# Editing a minibinder against general stress protein 26

The site on general stress protein 26, a protein from Bacilli, poses a mixed chemical problem. Its strands, helices and loops present aromatic and aliphatic side chains among acids, lysines and exposed backbone groups. A binder has to cover the nonpolar surface while leaving the polar groups with partners or with access to water.

The target sequence, which may be one domain of the protein, was: MDALQTAKQILDHSNVGTMATVYKGKPHSRYMTFFHDELTLYTATSKDTDKVDELQNNPYTHILIGYDGDGVGDTYLEILGETTVSDDESMKEKVWNEKLEGWFEGPDDPKLVILKISPQSMRVMNKKGQAPQEVTL

The starting design was a 78-residue helical minibinder: GLSPAERAAIRRRIYRRAIEIVDELARREGVTSSNVTLASLRRLADEVVARVGKDEYAKYHRLDRDEALFLVVYWFNR

A model of the two together, with the target as the first chain:
């Protein structure tokens, strides 16, 4: 299976990854849940969080997604992305799902923003016996 | 019967219950954004599934592990 197909399979089967941001030259990371459309990632968050402020000052992010804790050969994606912070109604509707109802009043909640993460580079990592494989974007 | 509105209300009840349990477990077990691991996220999700499964309306919406994991991860990022 080529790197592109592997990346799509990882994104189809994994919703949880880490997302790193930069504040004053220092990294900060946390686990996030992601929605994807092809190779573009989306996540919902509150605009009142540190990660949103950090991304508005430096839009670059680094994501690891797909590792299930199984060690060598447990293949995952490394993603370098550029993030757009959006409060557009159409973007909120695209990403909205009912699991968010416990955290937000609805897709029109004024605190809700969508992080759209456009991949700049993407690599398939930890494939047994192989160096990282670049995904053609 | 189970109209679309009734199904939605049950799902909201189940998600609200799950969120209450996530909050309780995270506080009680001392899991924070500074010490969380993938293993702890999955362990919390499994416990949420087990406890929500005891709700009287669980037979109408069975919370699965992916749903629980979504809610657990989101708790740390709200």
């Amino acid at each position: 299976m080529d790197a592109l197909q592997t990346a799509k399979q990882i994104l189809d089967h994994s919703n949880v990854g880490t997302m790193a941001t930069v504040y004053k030259g220092k990294p900060h990371s946390r686990y996030m849940t992601f929605f994807h459309d092809e190779l573009t990632l989306y996540t919902a968050t509150s605009k009142d969080t540190d990660k949103v402020d950090e991304l508005q000052n430096n839009p670059y992010t680094h994501i690891l997604i797909g590792y299930d804790g199984d060690g060598v050969g447990d293949t995952y994606l490394e993603i370098l992305g550029e993030t757009t912070v959006s409060d557009d109604e159409s973007m909120k509707e695209k990403v909205w799902n009912e699991k968010l109802e416990g955290w937000f009043e609805g897709p029109d909640d004024p605190k809700l923003v969508i992080l759209k993460i456009s991949p700049q580079s993407m690599r398939v990592m930890n494939k047994k016996g192989q160096a990282p494989q670049e995904v053609t974007l | 019967g189970l109209s679309p509105a009734e199904r939605a209300a049950i799902r909201r009840r189940i998600y609200r219950r799950a969120i209450e349990i996530v909050d309780e477990l995270a506080r009680r077990e001392g899991v924070t954004s500074s010490n969380v691991t993938l293993a702890s996220l999955r362990r919390l999700a499994d416990e949420v599934v087990a406890r929500v499964g005891k709700d009287e309306y669980a037979k109408y919406h069975r919370l699965d592990r992916d749903e629980a994991l979504f809610l657990v991860v989101y708790w740390f990022n709200r």

All structures and outcomes here come from computer prediction, not from experiment. In the starting model, binder helix 1 lay along target residues E98 to W103, and helix 2 met target Y31 and D68. Helix 3 and the tail after it spanned the target's strands and the region around target W103. Each candidate was made from the best design so far and compared with it, and every edit refers to a binder position.

## Hydrophobic contacts across the helices

The first candidate, F70M, left predicted affinity about the same. Binder F70, on helix 3, had rested against target T33, K99 and L100. Methionine kept the first two, lost L100 and reached target N15 and F35. The flexible side chain appeared to trade one patch of surface for a comparable one, and the edit was not kept.

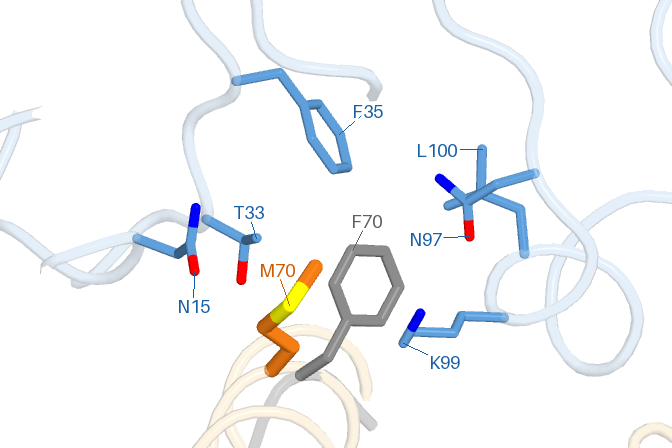
Binder edit F70M is shown with target N15, T33, F35, K99 and L100, with the old side chain in gray, the new one in orange and target residues in blue. Each close-up shows one of several predicted models, with close polar atoms joined by dashes; the text follows the consensus of the predictions, so the two can differ.

Y15F/R78K also made little difference to the prediction. On helix 1, binder F15 lay against target E98 and K99 as the tyrosine had, and in the tail K78 took over the arginine's contact with target W103. Neither the hydroxyl nor the guanidinium group seemed essential to these contacts. The starting design was retained.

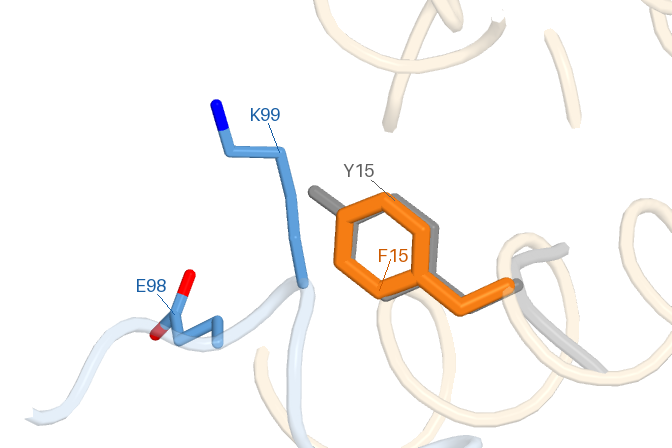
Binder edit Y15F is shown beside target E98 and K99.

With L41N, on helix 2, predicted affinity fell. The leucine had leaned on the ring of target Y31, whereas the asparagine could not be placed reliably. A polar amide would plausibly cover an aromatic surface less well, although the uncertain structure could not confirm this. Leucine stayed.

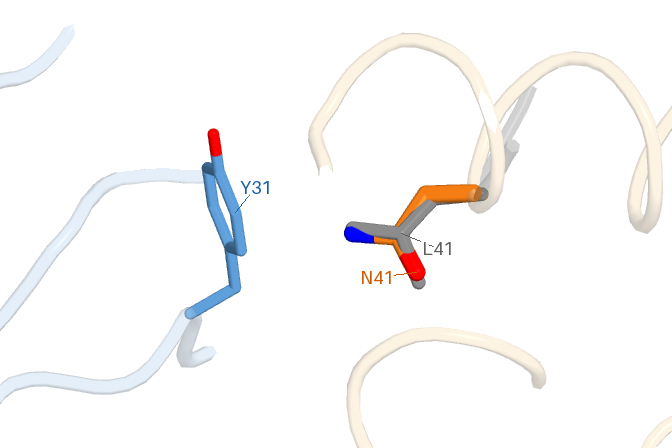
Binder edit L41N is shown beside target Y31.

## Helix 3 between the target strands and W103

V73I/Y74F came out ahead in the prediction and became the best design so far. Binder I73 kept the valine's contacts with target V16, Y31 and M32 but not T33. Binder Y74 had hydrogen-bonded to the backbone of target A44 and touched A44, L100, W103 and F104; F74 gave up that bond and settled against target T45, W103 and F104. Elsewhere, binder Y15 gained target E101 and G102, and binder N77 gained target R30.

Burying a hydroxyl costs it its bonds to water, and the bond to the target may not have repaid that cost. Isoleucine may also have filled its space better. Because the edits came together, neither could be given the credit alone.

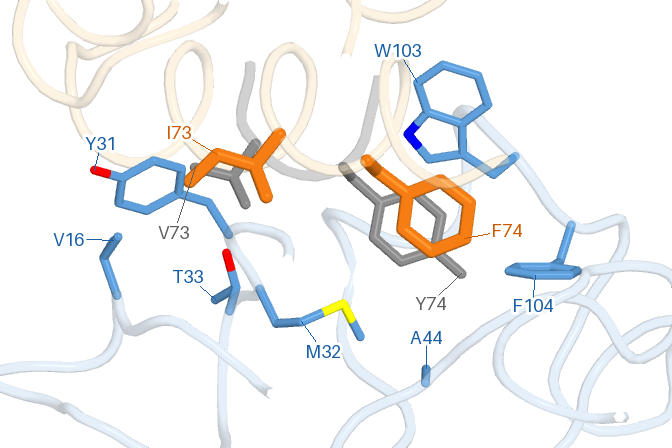
Binder edits V73I/Y74F are shown among target V16, Y31, M32, T33, A44, W103 and F104.

Predicted affinity rose with L71H, which was carried forward. In the best design so far, binder L71 touched target W103. Histidine kept that contact, added a hydrogen bond to W103 and also lay against target K99. A ring that can both pack and hydrogen-bond probably suited this partly polar spot better than a purely aliphatic side chain.

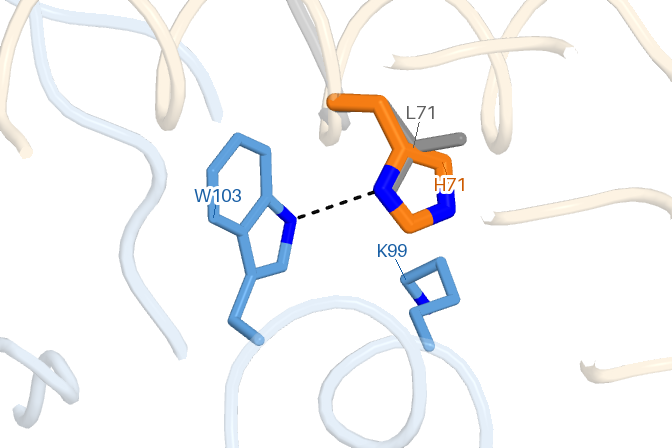
Binder edit L71H is shown with target K99 and W103.

For I73K/N77G, predicted affinity was far lower, and the pair was dropped. Binder I73 had touched target V16 and M32, but lysine reached only V16. Binder N77 had contacted target R30, M32 and K51 and hydrogen-bonded to the backbone of Y31; glycine kept only its backbone bond to K51. The salt bridge from binder R42 to target D68 also disappeared, although some packing was gained elsewhere. A charge on a nonpolar patch, the missing asparagine side chain, or both could account for the loss.

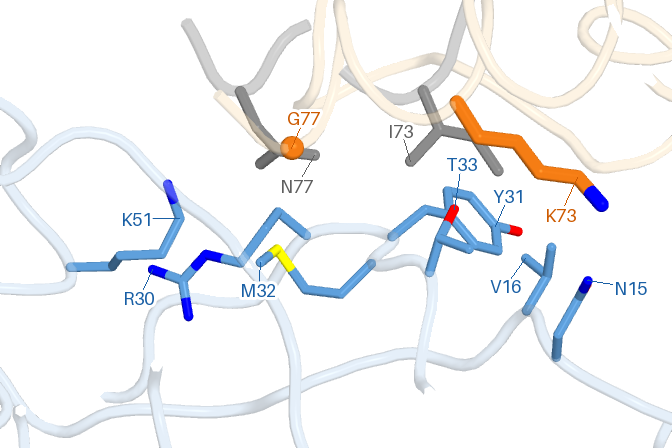
Binder edits I73K/N77G are shown with target V16, R30, Y31, M32 and K51.

I19L/F74L came out far behind in the prediction and was discarded. On helix 1, binder I19 had covered target G102 and W103, while leucine met only W103. Binder L74 likewise touched only W103, losing the phenylalanine's contacts with target T45 and F104. Packing thus thinned at both positions, which a new hydrogen bond from binder R12 to the backbone of target E101 evidently did not offset.

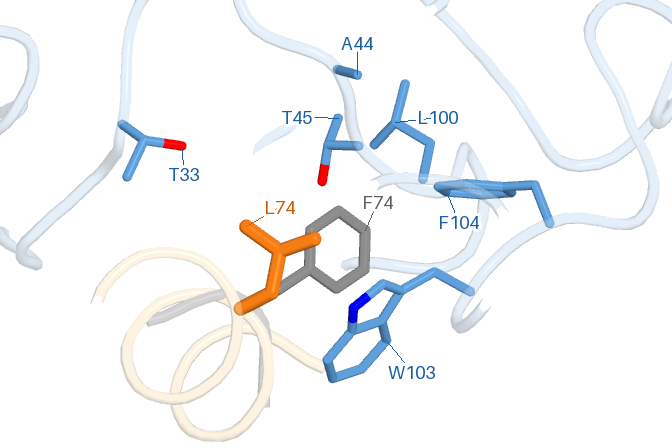
Binder edit F74L, from I19L/F74L, is shown with target T45, L100, W103 and F104.

F74L on its own lowered predicted affinity, so phenylalanine remained. Leucine again held target W103 but lost T45 and F104, suggesting that this pocket needed the reach and flat face of an aromatic ring. The fall was smaller than with I19L/F74L, which implied that I19L had added a cost, at least alongside binder L74.

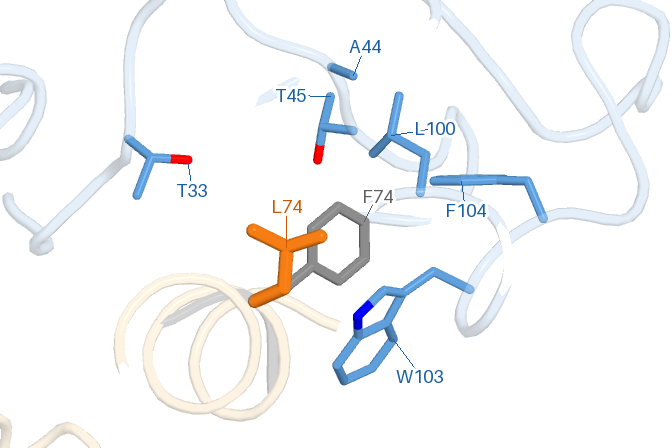
Binder edit F74L is shown among target T33, A44, T45, L100, W103 and F104.

## Helix 1 and the strand-facing side of helix 3

The prediction for Y15F/I19S was about level with the best design so far, and neither edit was adopted. Binder S19 only grazed target W103, where isoleucine had covered both G102 and W103. Meanwhile the ring at binder position 15 moved from target E98 and K99 onto G102 and W103. It may have filled the space that isoleucine left, compensating even though binder R11, R12 and H71 each lost some packing.

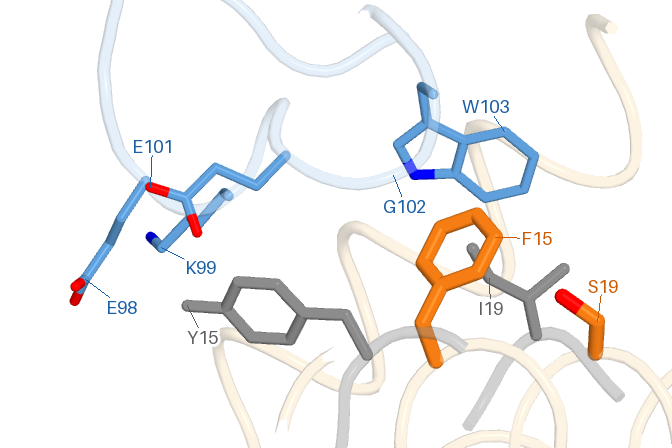
Binder edits Y15F/I19S are shown along target E98, K99, E101, G102 and W103.

Predicted affinity fell with D46S/I73T, which was set aside. Binder position 46, on helix 2, had no consistent target contact as either residue. Binder T73 touched target Y31 and T33 as well as the isoleucine's partners, V16 and M32, and contacts shifted elsewhere, with binder F74 exchanging target T45 for A44. Touching more residues was therefore no guarantee of a gain. A hydroxyl may have been unfavorable on this largely nonpolar patch, but an indirect effect of D46S could not be excluded.

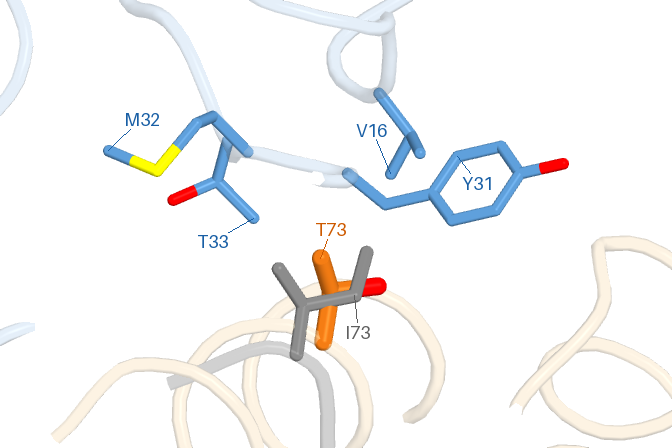
Binder edit I73T is shown with target V16, Y31, M32 and T33.

## Around target K99 and W103

W75F raised predicted affinity and was carried forward. Both rings at this helix 3 position rested on target W103, and the only other change was that binder L69 lost touch with target V16. The smaller ring may have fitted more easily, but the contacts did not explain the gain.

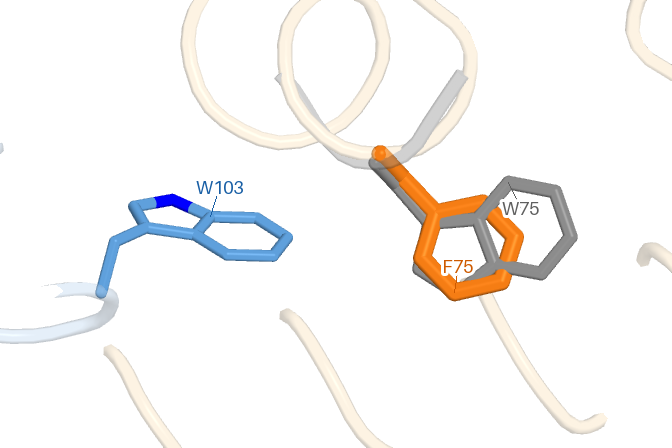
Binder edit W75F is shown beside target W103.

After E67D, predicted affinity was essentially unchanged. Binder E67, on helix 3, had lain against target K99, and the shorter aspartate added a salt bridge to that lysine. Ion pairs near water often yield little net energy, because both charges are already well solvated, and that may have applied here. Glutamate was retained.

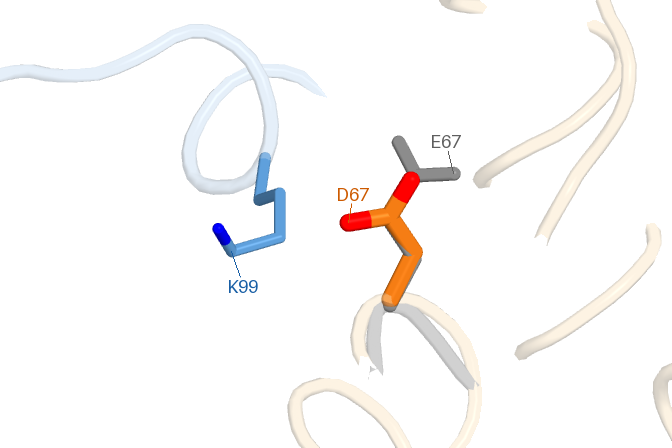
Binder edit E67D is shown beside target K99.

R17K, on helix 1, left the prediction about where it was and was not adopted. Neither arginine nor lysine made a lasting contact with the target, so a neutral result was consistent with an exchange that preserved the charge.

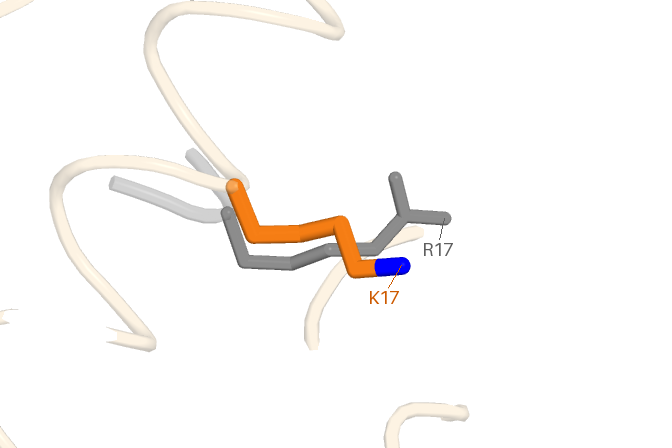
Binder edit R17K is shown with no target residue near enough to be drawn.

The candidate F75M/R78H came out behind in the prediction. Binder M75 still touched target W103. Binder R78 had made a backbone-to-backbone hydrogen bond with target D50; histidine instead lay against target M32, bonded to the backbones of T33 and A44, and used its own backbone to bond to T45 and K51. Neighboring contacts were rearranged: binder I73 lost target Y31, F74 exchanged T45 for A44 and L100, and N77 lost M32. The new tail position may have disturbed useful packing, or methionine may have been a poorer partner for tryptophan. Neither edit was kept.

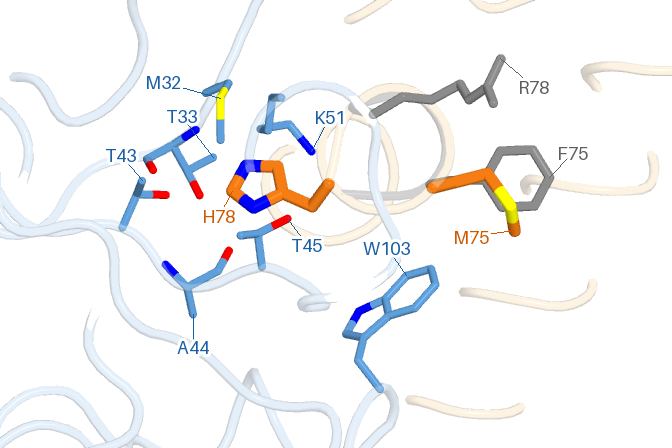
Binder edits F75M/R78H are shown with target M32, T33, A44, T45, K51 and W103, with the old binder laid onto the new pose.

With I19Q/H71E, predicted affinity fell steeply, and the pair was rejected. Binder Q19 still touched target G102 and W103, and binder E71 still hydrogen-bonded to W103, though it lost the histidine's contact with target K99. Such modest changes in contact did not explain the size of the fall. Stripping water from an amide and a carboxylate beside the tryptophan may have been costly, but their separate effects were not tested.

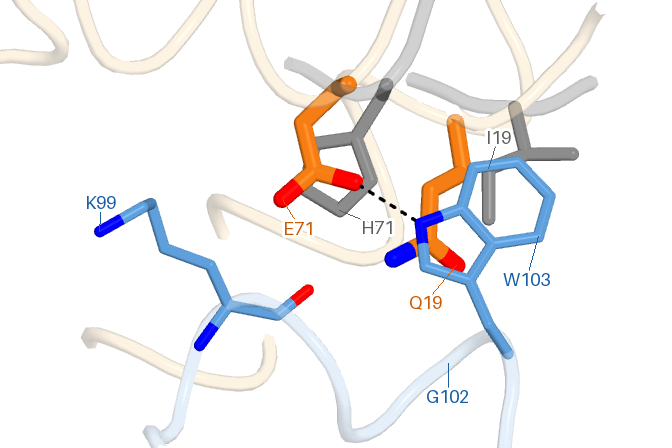
Binder edits I19Q/H71E are shown with target K99, G102 and W103.

## The acidic patches and the binder's tail

Predicted affinity was higher for R42K/R51L, and both helix 2 edits were carried forward. Binder K42 reproduced the arginine's salt bridge to target D68 and its hydrogen bond to that residue's backbone. Binder position 51 had no stable target contact before or after, while binder L38 gained a contact with target Y67. A subtle adjustment of helix 2 was possible, but the contacts did not show which edit was responsible.

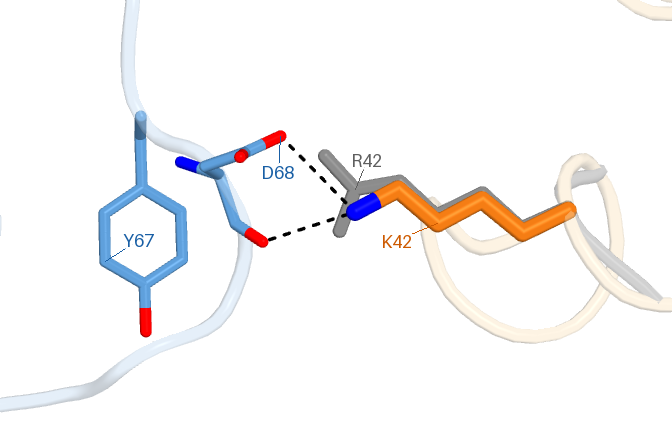
Binder edit R42K is shown with target Y67 and D68.

Y15E/N77G lowered predicted affinity and was not kept. Binder Y15 had rested on target E98 and K99, whereas glutamate brought a negative charge close to target E101. Binder G77 kept its backbone bond to target K51 but lost the asparagine's side-chain bond to K51 and its packing against R30, M32 and K51. Binder R78 also lost its backbone bonds to target D50 and K51. Charge repulsion and a looser tail were both plausible causes.

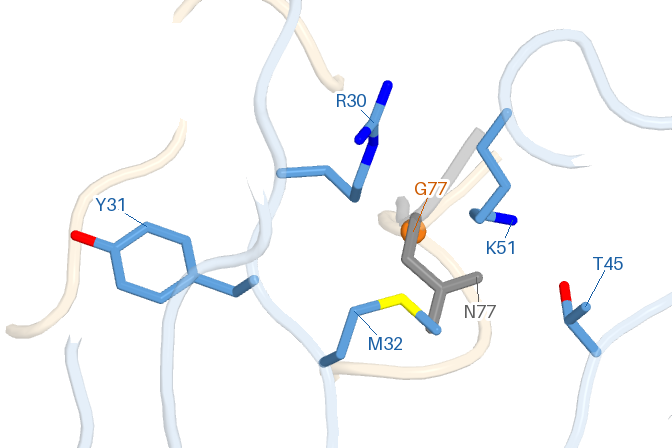
Binder edit N77G is shown with target R30, Y31, M32, T45 and K51.

## The interface as a whole

The best design overall carried R42K/R51L/L71H/V73I/Y74F/W75F. Its predicted affinity was far higher than that of the starting design, and its interface was modelled with confidence.

Its sequence was: GLSPAERAAIRRRIYRRAIEIVDELARREGVTSSNVTLASLKRLADEVVALVGKDEYAKYHRLDRDEALFHVIFFFNR

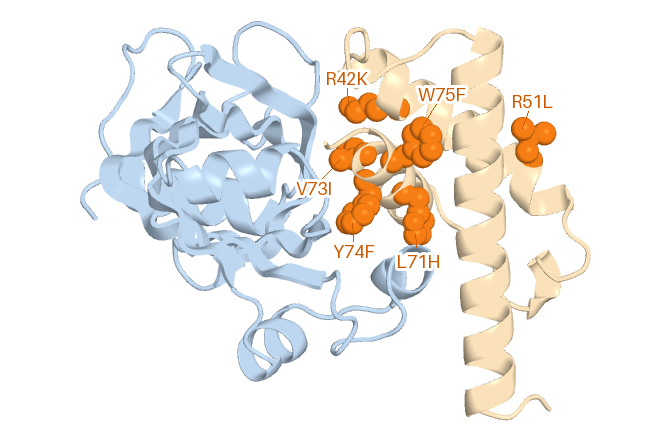
The whole final complex is shown with the target in pale blue, the binder in pale orange and the side chains that differ from the start as orange spheres.

The predictions favored a mostly nonpolar cluster around target W103. In the binder, this meant an aromatic ring at position 74 that also reached target T45 and F104, phenylalanine over tryptophan at 75, and a hydrogen-bonding histidine over leucine at 71. Binder I19 completed the cluster, although serine was tolerated together with Y15F. Against the strand surface of target V16, Y31 and M32, the favored designs placed the aliphatic side chains of binder I73 and L41. Binder position 70 accepted either phenylalanine or methionine.

Around this core, the favored designs matched the target's polar groups. Binder R11, R12 and K42 met target acids, an aromatic ring at binder position 15 lay along target E98 and K99, and binder N77 held the tail against target R30, M32 and K51. The predictions argued against replacing the ring at binder position 74 with leucine or putting asparagine at 41. On the less certain evidence of paired edits, they also disfavored a polar or charged residue at 73, an acid at 15 or 71, leucine or glutamine at 19, glycine at 77, and methionine at 75 combined with histidine at 78.